# Editing an antibody Fv against a DUF1653 protein

A tyrosine on a helix near the target's N-terminus offers a binder both an aromatic ring to lean on and a hydroxyl to hydrogen-bond with. The target is a DUF1653 domain-containing protein from Spirochaetales, and the binder is an antibody Fv. Every structure and every gain or loss in binding described here is a computational prediction, unchecked by experiment.

Target sequence: MTKDHFLYLIEIQKPLEFSYNGKIYNMTYDKKENGELVIVFGKLYEGKRYDSVGQLLNTAKIENHFFKDMLDII

Starting Fv: VH: EVQLVQSGAEVKKPGASVKVSCKASGYTFTDYIIHWVRQAPGQGLEWIGGIFIEYIDTIYRRKFQGRVTMTADTSTSTVYMELSSLRSEDTAVYYCARVSFRGAEYWGQGTLVTVSS VL: DVQVTQSPSSLSASVGDRVTITCRSSQSLSPDNLLTTLSWYLHKPGKAPQLLIYEFSNRASGVPDRFSGSGSGTDFTLTISSLQPEDFATYYCMQGVLRSGTFGQGTKVEIK

Predicted starting complex, target first:
């Protein structure tokens, strides 16, 4: 998907699930105590919390690849 | 080359509706968002709303909620904006724009809608 | 709802002048929140608006380097380092990008 499509899904808080090298990854959402968005992303049941979209795209990796560079395969 | 070509000028009476078209070309129509923006005489730019074509998902500014409808026809790569219950204050140039995370880089030529009694 | 307020509403300047336009948002905007960004547009009568700056400080394609965006938190600035004859226009800041949009009221730049 395009970066625009991906950002749009986050804005509407739509969950995402995909497979990579036989493993399932998902993206879900939570709230901070102040009501701000938290993104939960990683292997199914092993998701890490990201405090912003920028933090997710700048730091998240799947098997030694930055997740931001893999959007075209999901 | 990305192009957005809008329908021609319209003259309407108060209480009528207007439907402006925006035909897109030069890109994958379903991959992008189209926003509508207007400018009334002597006024600034005003965002009306937008449509994400992939999901036919719409968002409207609260001021226009209940009076505006945005639709798309993927077979003709055309977006429509319909504004109902027209008032003299709705006299404006209406623009469509293709929007990405980099903002509105591509704009239609504008459509003058005149609402007069 | 995020609101934005521009200052000044109009200004007169000479070719070669440094021009500064400010935009204040009702809520703090973070570079890490890619969903609530700020952009700058130029608009001339009879023409479609033109994107100048996106994501606070990035110049759009084909925009001369005399245009720059800066700022953080609630305060943002468009700077024209050396005003050119073609720069007479109304300038707008806009908050939002994909599913929202709020334009400032505009700043008209006129030649002295």
């Amino acid at each position: 998907m395009t970066k625009d499509h991906f950002l749009y899904l986050i804005e509407i808080q739509k969950p995402l699930e995909f497979s990579y090298n036989g493993k399932i990854y998902n993206m879900t959402y939570d709230k901070k105590e102040n009501g701000e968005l938290v993104i939960v992303f990683g292997k199914l049941y092993e998701g890490k919390r990201y405090d912003s979209v920028g933090q997710l795209l700048n730091t998240a990796k799947i098997e030694n690849h930055f997740f931001k560079d893999m959007l075209d395969i999901i | 080359e990305v192009q957005l070509v809008q329908s021609g000028a319209e003259v309407k009476k108060p209480g009528a509706s207007v439907k402006v078209s925006c035909k897109a070309s030069g890109y994958t129509f379903t991959d992008y968002i189209i926003h509508w923006v207007r400018q009334a005489p002597g006024q600034g730019l005003e965002w009306i709303g937008g449509i994400f074509i992939e999901y036919i998902d719409t968002i409207y500014r609260r001021k226009f909620q209940g009076r505006v409808t945005m639709t798309a026809d993927t077979s003709t790569s055309t977006v429509y904006m319909e504004l109902s219950s027209l008032r003299s204050e709705d006299t404006a140039v209406y623009y469509c724009a293709r929007v990405s995370f980099r903002g509105a880089e591509y704009w239609g030529q504008g459509t003058l809608v005149t609402v007069s009694s | 709802d995020v609101q934005v307020t521009q200052s000044p509403s109009s200004l007169s300047a000479s070719v070669g002048d440094r021009v500064t336009i400010t935009c204040r948002s009702s809520q703090s905007l973070s570079p890490d929140n890619l969903l609530t960004t700020l952009s700058w547009y130029l608009h001339k009568p009879g023409k479609a608006p033109q994107l100048l700056i996106y994501e606070f400080s990035n110049r759009a394609s084909g925009v001369p380097d005399r245009f720059s965006g800066s700022g953080s938190g609630t305060d943002f600035t468009l700077t024209i380092s050396s005003l050119q004859p073609e720069d007479f226009a109304t300038y707008y800041c806009m908050q939002g990008v994909l599913r929202s949009g709020t334009f400032g009221q505009g700043t008209k730049v006129e030649i002295k």

Residues are numbered sequentially along each chain, not by an antibody scheme. Binder residues are labelled heavy or light, and all others belong to the target.

At the start, the tyrosine, Y8, is surrounded by heavy I33, F52 and D57 and light L98 and R99. The heavy chain also reaches target K3, D4, H5 and L9, while CDR-L1 extends to target V53 and G54. Each design is made from the baseline, the best design so far, and compared with it.

## Design 1: heavy I33V + light R99Y

Heavy I33, in CDR-H1, rests against target Y8. Light R99, in CDR-L3, hydrogen-bonds to Y8 and lies against Y8, E11 and I12.

The pair of edits is predicted to be harmful, and the baseline stays. The complex cannot be modelled reliably, so the new contacts are unknown. Trading a flexible, positive arginine for a rigid ring beside acidic E11 may be costly, but that effect cannot be separated from the shortening at heavy 33.

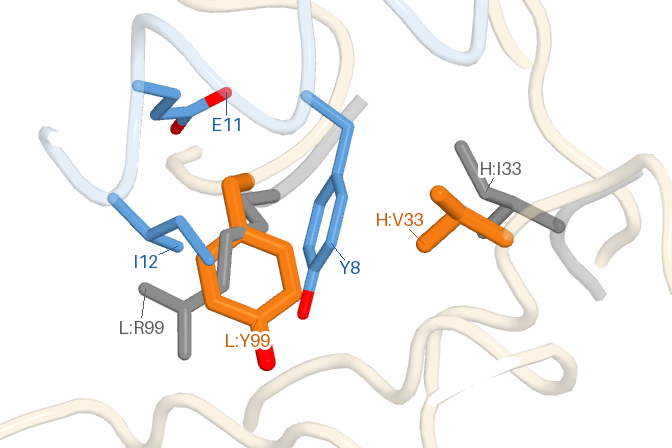
Light R99Y + heavy I33V near target Y8, E11 and I12, with old side chains in gray, new ones in orange and target residues in blue. These views use one predicted model apiece and draw its polar contacts as dashes; the text goes by what most predictions agree on, which may be fewer bonds.

## Design 2: heavy F101H

In CDR-H3, heavy F101 leans on target K3 and hydrogen-bonds to D4 through its backbone.

Predicted affinity increases greatly, and this design becomes the baseline. The histidine keeps both interactions, settles against D4 and adds a side-chain hydrogen bond to it. The likely advantage is that histidine remains a flat ring while offering the carboxylate a donor, which phenylalanine's side chain lacks.

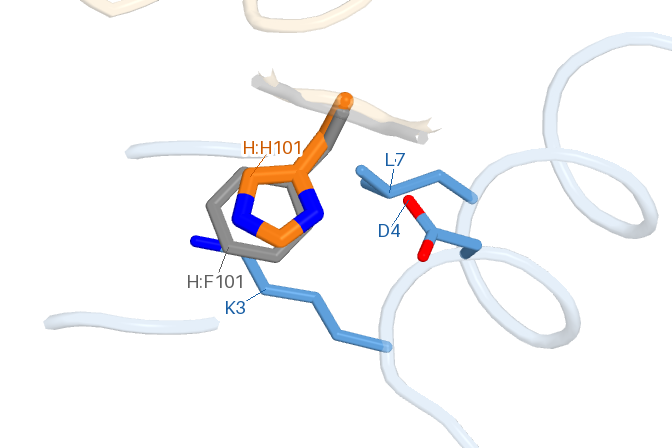
Heavy F101H with target K3, D4 and L7.

## Design 3: heavy H101D + light D32I

Heavy H101 contacts target K3 and holds D4 through both backbone and side chain. Light D32, in CDR-L1, shares a backbone-to-backbone hydrogen bond with target G54.

This design is predicted to bind far worse and is set aside. No dependable structure of the complex emerges. An aspartate at heavy 101 would plausibly repel D4, and an isoleucine at light 32 might disturb the loop that meets G54. Either edit, or both, could be responsible.

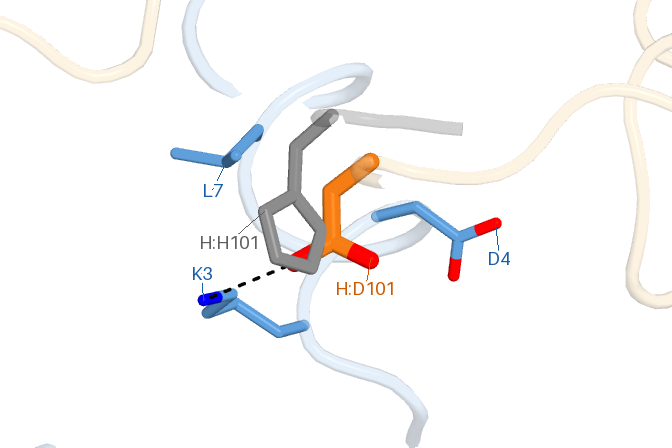
Heavy H101D beside target K3, D4 and L7.

## Design 4: heavy D57I

Heavy D57, in CDR-H2, sits against target Y8 and forms a hydrogen bond with it.

Predicted affinity decreases sharply, so the aspartate stays. The placement of the Fv is too uncertain for contacts to be read. Isoleucine's side chain cannot hydrogen-bond, however, which suggests that the tyrosine hydroxyl needs a polar partner here.

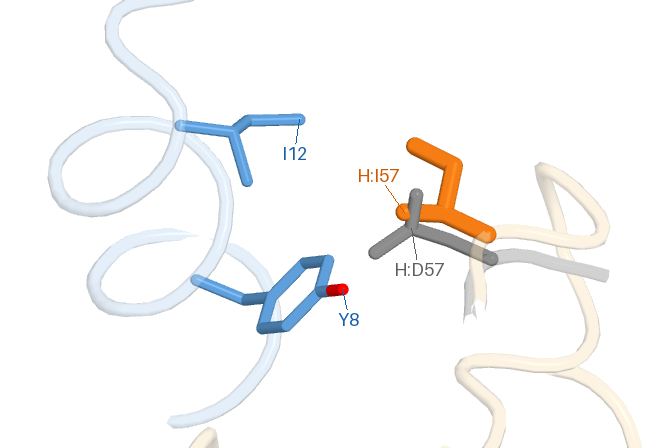
Heavy D57I with target Y8 and I12.

## Design 5: heavy D57N + light R99M

Heavy D57 and light R99 both touch target Y8 and hydrogen-bond to it. The arginine also runs alongside E11 and I12.

Together the edits are predicted to be harmful, and neither is kept. Heavy N57 preserves the aspartate's contacts. Light M99 still meets Y8 and E11, but gives up I12 and the hydrogen bond. Nearby, heavy I33 and light L98 come away from Y8, while heavy D31 reaches T2, heavy Y55 reaches Y8 and light L35 reaches I10. The cost could come from the arginine's lost interactions or from a weaker bond made by neutral asparagine.

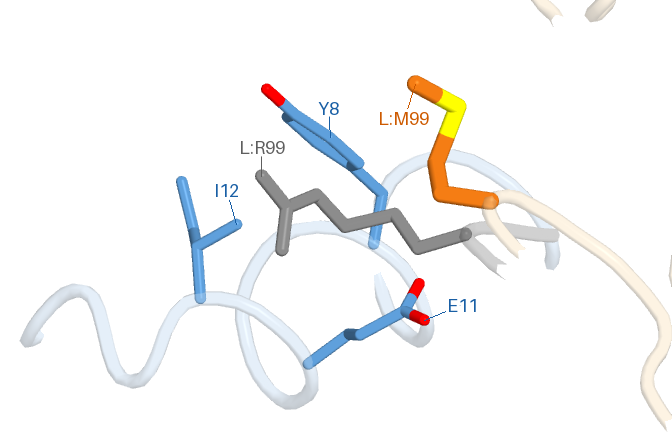
Light R99M alongside target Y8, E11 and I12.

## Design 6: heavy I33P

Heavy I33 contributes a nonpolar contact with target Y8 from CDR-H1.

With proline here, the Fv is predicted to bind better and becomes the baseline. The proline itself makes no lasting contact with the target, and light R99 loses its hydrogen bond to Y8. In exchange, heavy D31 hydrogen-bonds to H5, heavy Y32 meets D4 and heavy Y55 meets Y8. Proline restricts the backbone, so it may help indirectly, by holding the loop in a shape that presents its neighbours well.

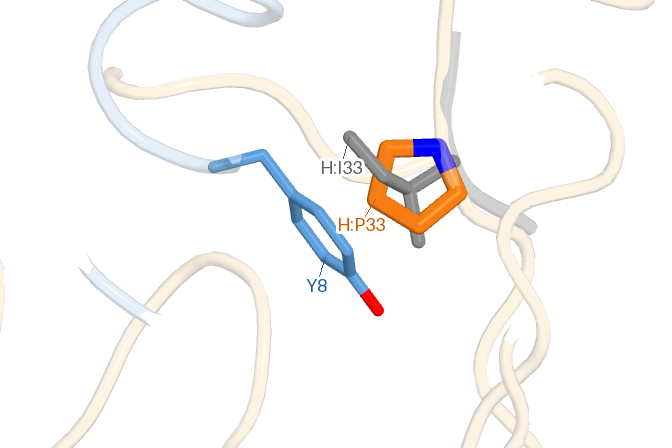
Heavy I33P with target Y8.

## Design 7: heavy F52S

The ring of heavy F52, in CDR-H2, lies against both target H5 and Y8.

The edit is predicted to be very harmful, and the baseline is unchanged. Serine retains only Y8. Heavy P33 now touches that tyrosine too, but heavy Y55 loses both its packing and its hydrogen bond with H5. In this baseline, removing the ring seems to release H5 with nothing to take over the grip.

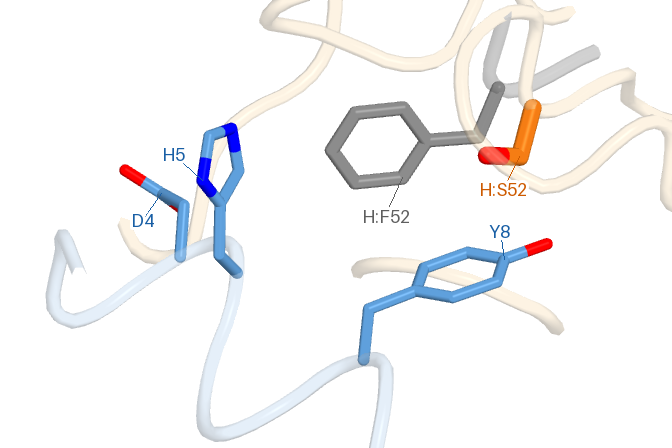
Heavy F52S near target D4, H5 and Y8.

## Design 8: heavy D31H

Heavy D31, in CDR-H1, forms a hydrogen bond with target H5.

A large decrease in predicted affinity follows, and the edit is dropped. The new histidine only grazes T2 and D4, and the bond to H5 is gone. Heavy Y55 also trades its contact with Y8 for one with K14. A small acidic side chain probably complements the target's histidine better than a bulkier ring does.

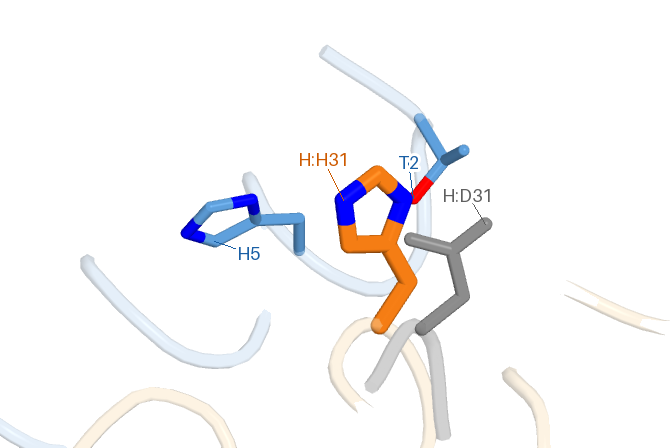
Heavy D31H with target T2 and H5.

## Design 9: light L34I

In the current baseline, light L34 of CDR-L1 rests on target V53.

The isoleucine version is predicted to bind much worse and is not carried forward. It keeps V53 and adds L7, so the contacts do not explain the result. One possibility is that isoleucine, which branches closer to the backbone than leucine, strains this loop.

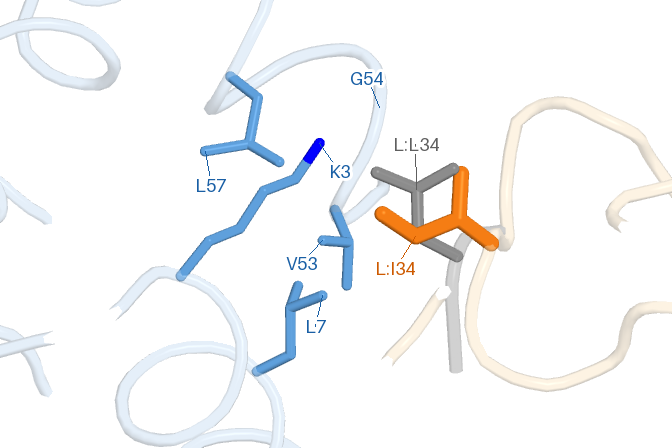
Light L34I among target K3, L7, V53, G54 and L57.

## Design 10: heavy F52N

Heavy F52 bridges target H5 and Y8, and here an amide replaces its ring.

Predicted affinity decreases steeply, leaving the baseline as it is. The asparagine touches only Y8, and heavy P33 moves into contact with Y8 as well. Both heavy D31 and heavy Y55 lose their hydrogen bonds to H5. As in design 7, the likely cost is a loosened hold on H5 that no other residue makes up for.

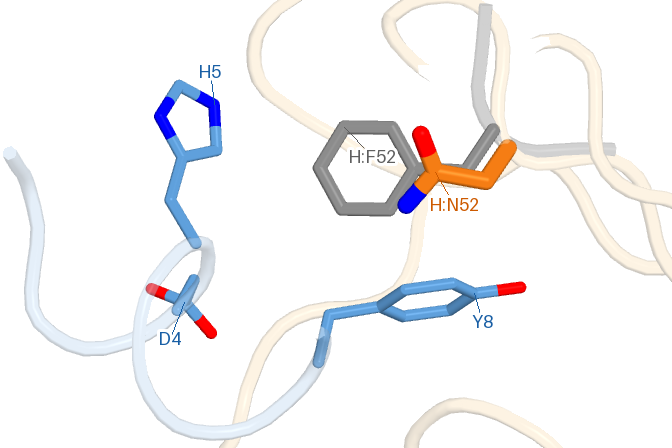
Heavy F52N beside target D4, H5 and Y8.

## Design 11: light L34M + light V97S

Light L34 contacts target V53, whereas light V97, in CDR-L3, has no consistent contact with the target.

The combination is predicted to be helpful, and both edits enter the baseline. Light M34 covers V53 and G54, and light S97 hydrogen-bonds to E11. Meanwhile, light L35 leaves E11 and heavy D31 no longer bonds to H5. Unbranched methionine may adapt well to the target's surface, and serine gives the glutamate a hydroxyl partner. Because the edits arrive together, neither can take the credit alone.

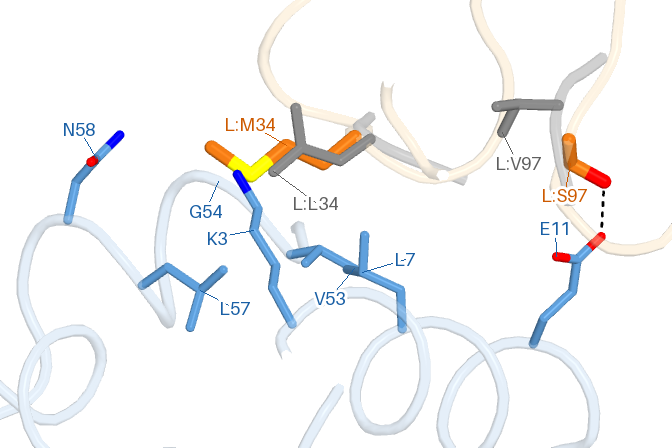
Light L34M + light V97S with target K3, L7, E11, V53, G54, L57 and N58.

## Design 12: heavy F52S

Heavy F52 still spans target H5 and Y8. The edit repeats design 7, on a baseline that now includes light L34M + light V97S.

Predicted affinity increases, and the serine is carried forward. Again it touches only Y8, and again heavy P33 joins it there. This time, though, H5 stays engaged: the backbone of heavy T30 hydrogen-bonds to it, and heavy Y55 shifts its bond to the backbone of H5. A small residue seems to pay off when the surrounding loops can close in on H5. The contacts do not reveal how the light-chain edits allow this, but the reversal shows that an edit's predicted effect can depend on the rest of the sequence.

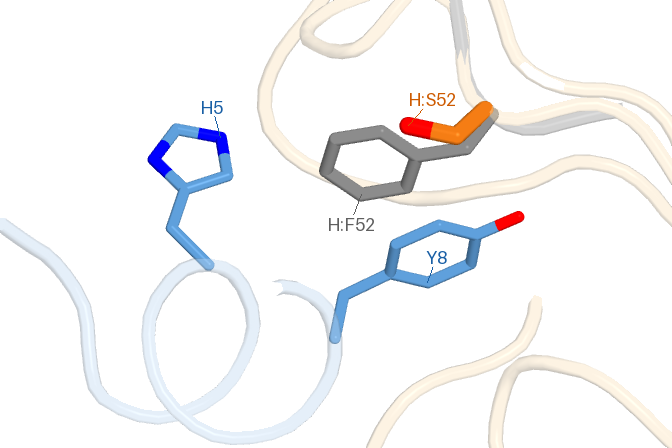
Heavy F52S with target H5 and Y8.

## Design 13: heavy Y55V

Heavy Y55, in CDR-H2, stretches across target H5, Y8, L9, I12 and K14 and hydrogen-bonds to the backbone of H5.

Valine is predicted to be harmful, so the tyrosine remains. The shorter side chain reaches only Y8 and L9 and makes no hydrogen bond. Heavy T30 also loses its bond to H5, and heavy Y32 parts from D4. The tyrosine's broad ring and hydroxyl probably help seat both heavy-chain loops on the helix.

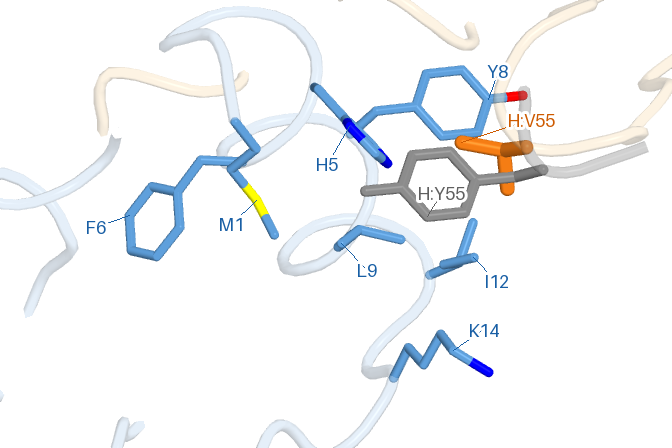
Heavy Y55V among target M1, H5, F6, Y8, L9, I12 and K14.

## Design 14: heavy I56D

Heavy I56 lies between two contacting residues of CDR-H2 but has no stable contact of its own.

The edit is predicted to be harmless, with about the same computed binding, and the baseline keeps its isoleucine. Aspartate does not engage the target either, which probably explains why such a large chemical change matters so little.

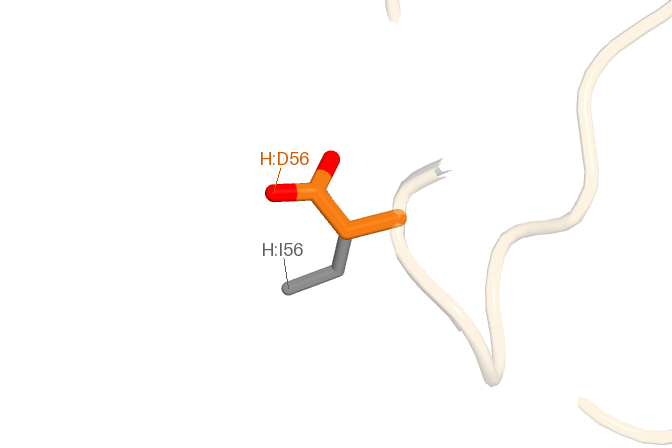
Heavy I56D, with no target residue near enough to be drawn.

## Design 15: heavy S52A

Heavy S52 sits against target Y8, and the edit removes just its hydroxyl.

The alanine design is predicted to bind worse and is set aside. Alanine still touches Y8, but heavy P33 no longer does, and the hydrogen bonds from heavy T30 and heavy Y55 to H5 disappear. Small size alone is apparently not enough. The hydroxyl may support the arrangement of the loops, even without bonding to the target itself.

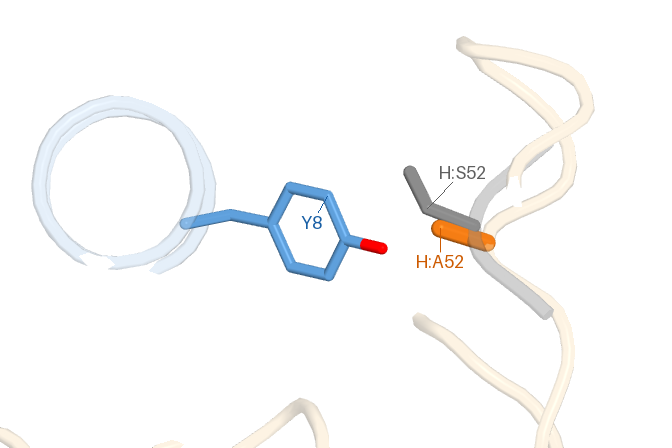
Heavy S52A next to target Y8.

## Heavy I33P + F52S + F101H with light L34M + V97S

Design 12 is the best overall. It is predicted to bind far better than the starting Fv, and its interface is modelled with confidence.

Final Fv: VH: EVQLVQSGAEVKKPGASVKVSCKASGYTFTDYPIHWVRQAPGQGLEWIGGISIEYIDTIYRRKFQGRVTMTADTSTSTVYMELSSLRSEDTAVYYCARVSHRGAEYWGQGTLVTVSS VL: DVQVTQSPSSLSASVGDRVTITCRSSQSLSPDNMLTTLSWYLHKPGKAPQLLIYEFSNRASGVPDRFSGSGSGTDFTLTISSLQPEDFATYYCMQGSLRSGTFGQGTKVEIK

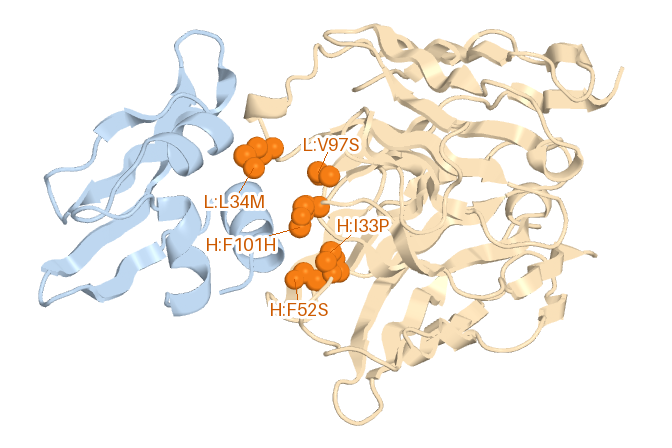
The whole final complex, with the target in pale blue, the binder in pale orange and the side chains that differ from the start as orange spheres.

## What this target wants from a binder

The predictions favor enclosing target Y8, here with heavy P33, S52, Y55 and D57 and light L98 and R99. Heavy 57 is best as a hydrogen-bonding partner for that tyrosine, and heavy 55 as a large aromatic residue with a hydroxyl. Proline at heavy 33 appears to help through loop shape.

Along the same helix, they favor polar partners for polar residues. Histidine at heavy 101, facing D4, gives the clearest predicted gain. Target H5 should stay hydrogen-bonded, and the choice at heavy 52 seems to follow from that: phenylalanine is preferred without the light-chain edits, and serine with them.

On the light chain, the predictions favor flexible methionine at 34, against target V53, G54 and L57, together with serine at 97, facing target E11. Light D32 anchors CDR-L1 to target S52 and G54, and light L35 covers a nonpolar patch formed by target L7, I10 and V53.

The predictions disfavor isoleucine at heavy 57 or light 34, histidine at heavy 31 and valine at heavy 55, as well as asparagine or alanine at heavy 52 in the baselines tried. Placing an acid at heavy 101 or replacing light D32 or light R99 also looks risky, though that evidence comes only from paired edits. Heavy 56 tolerates an aspartate, with no predicted gain.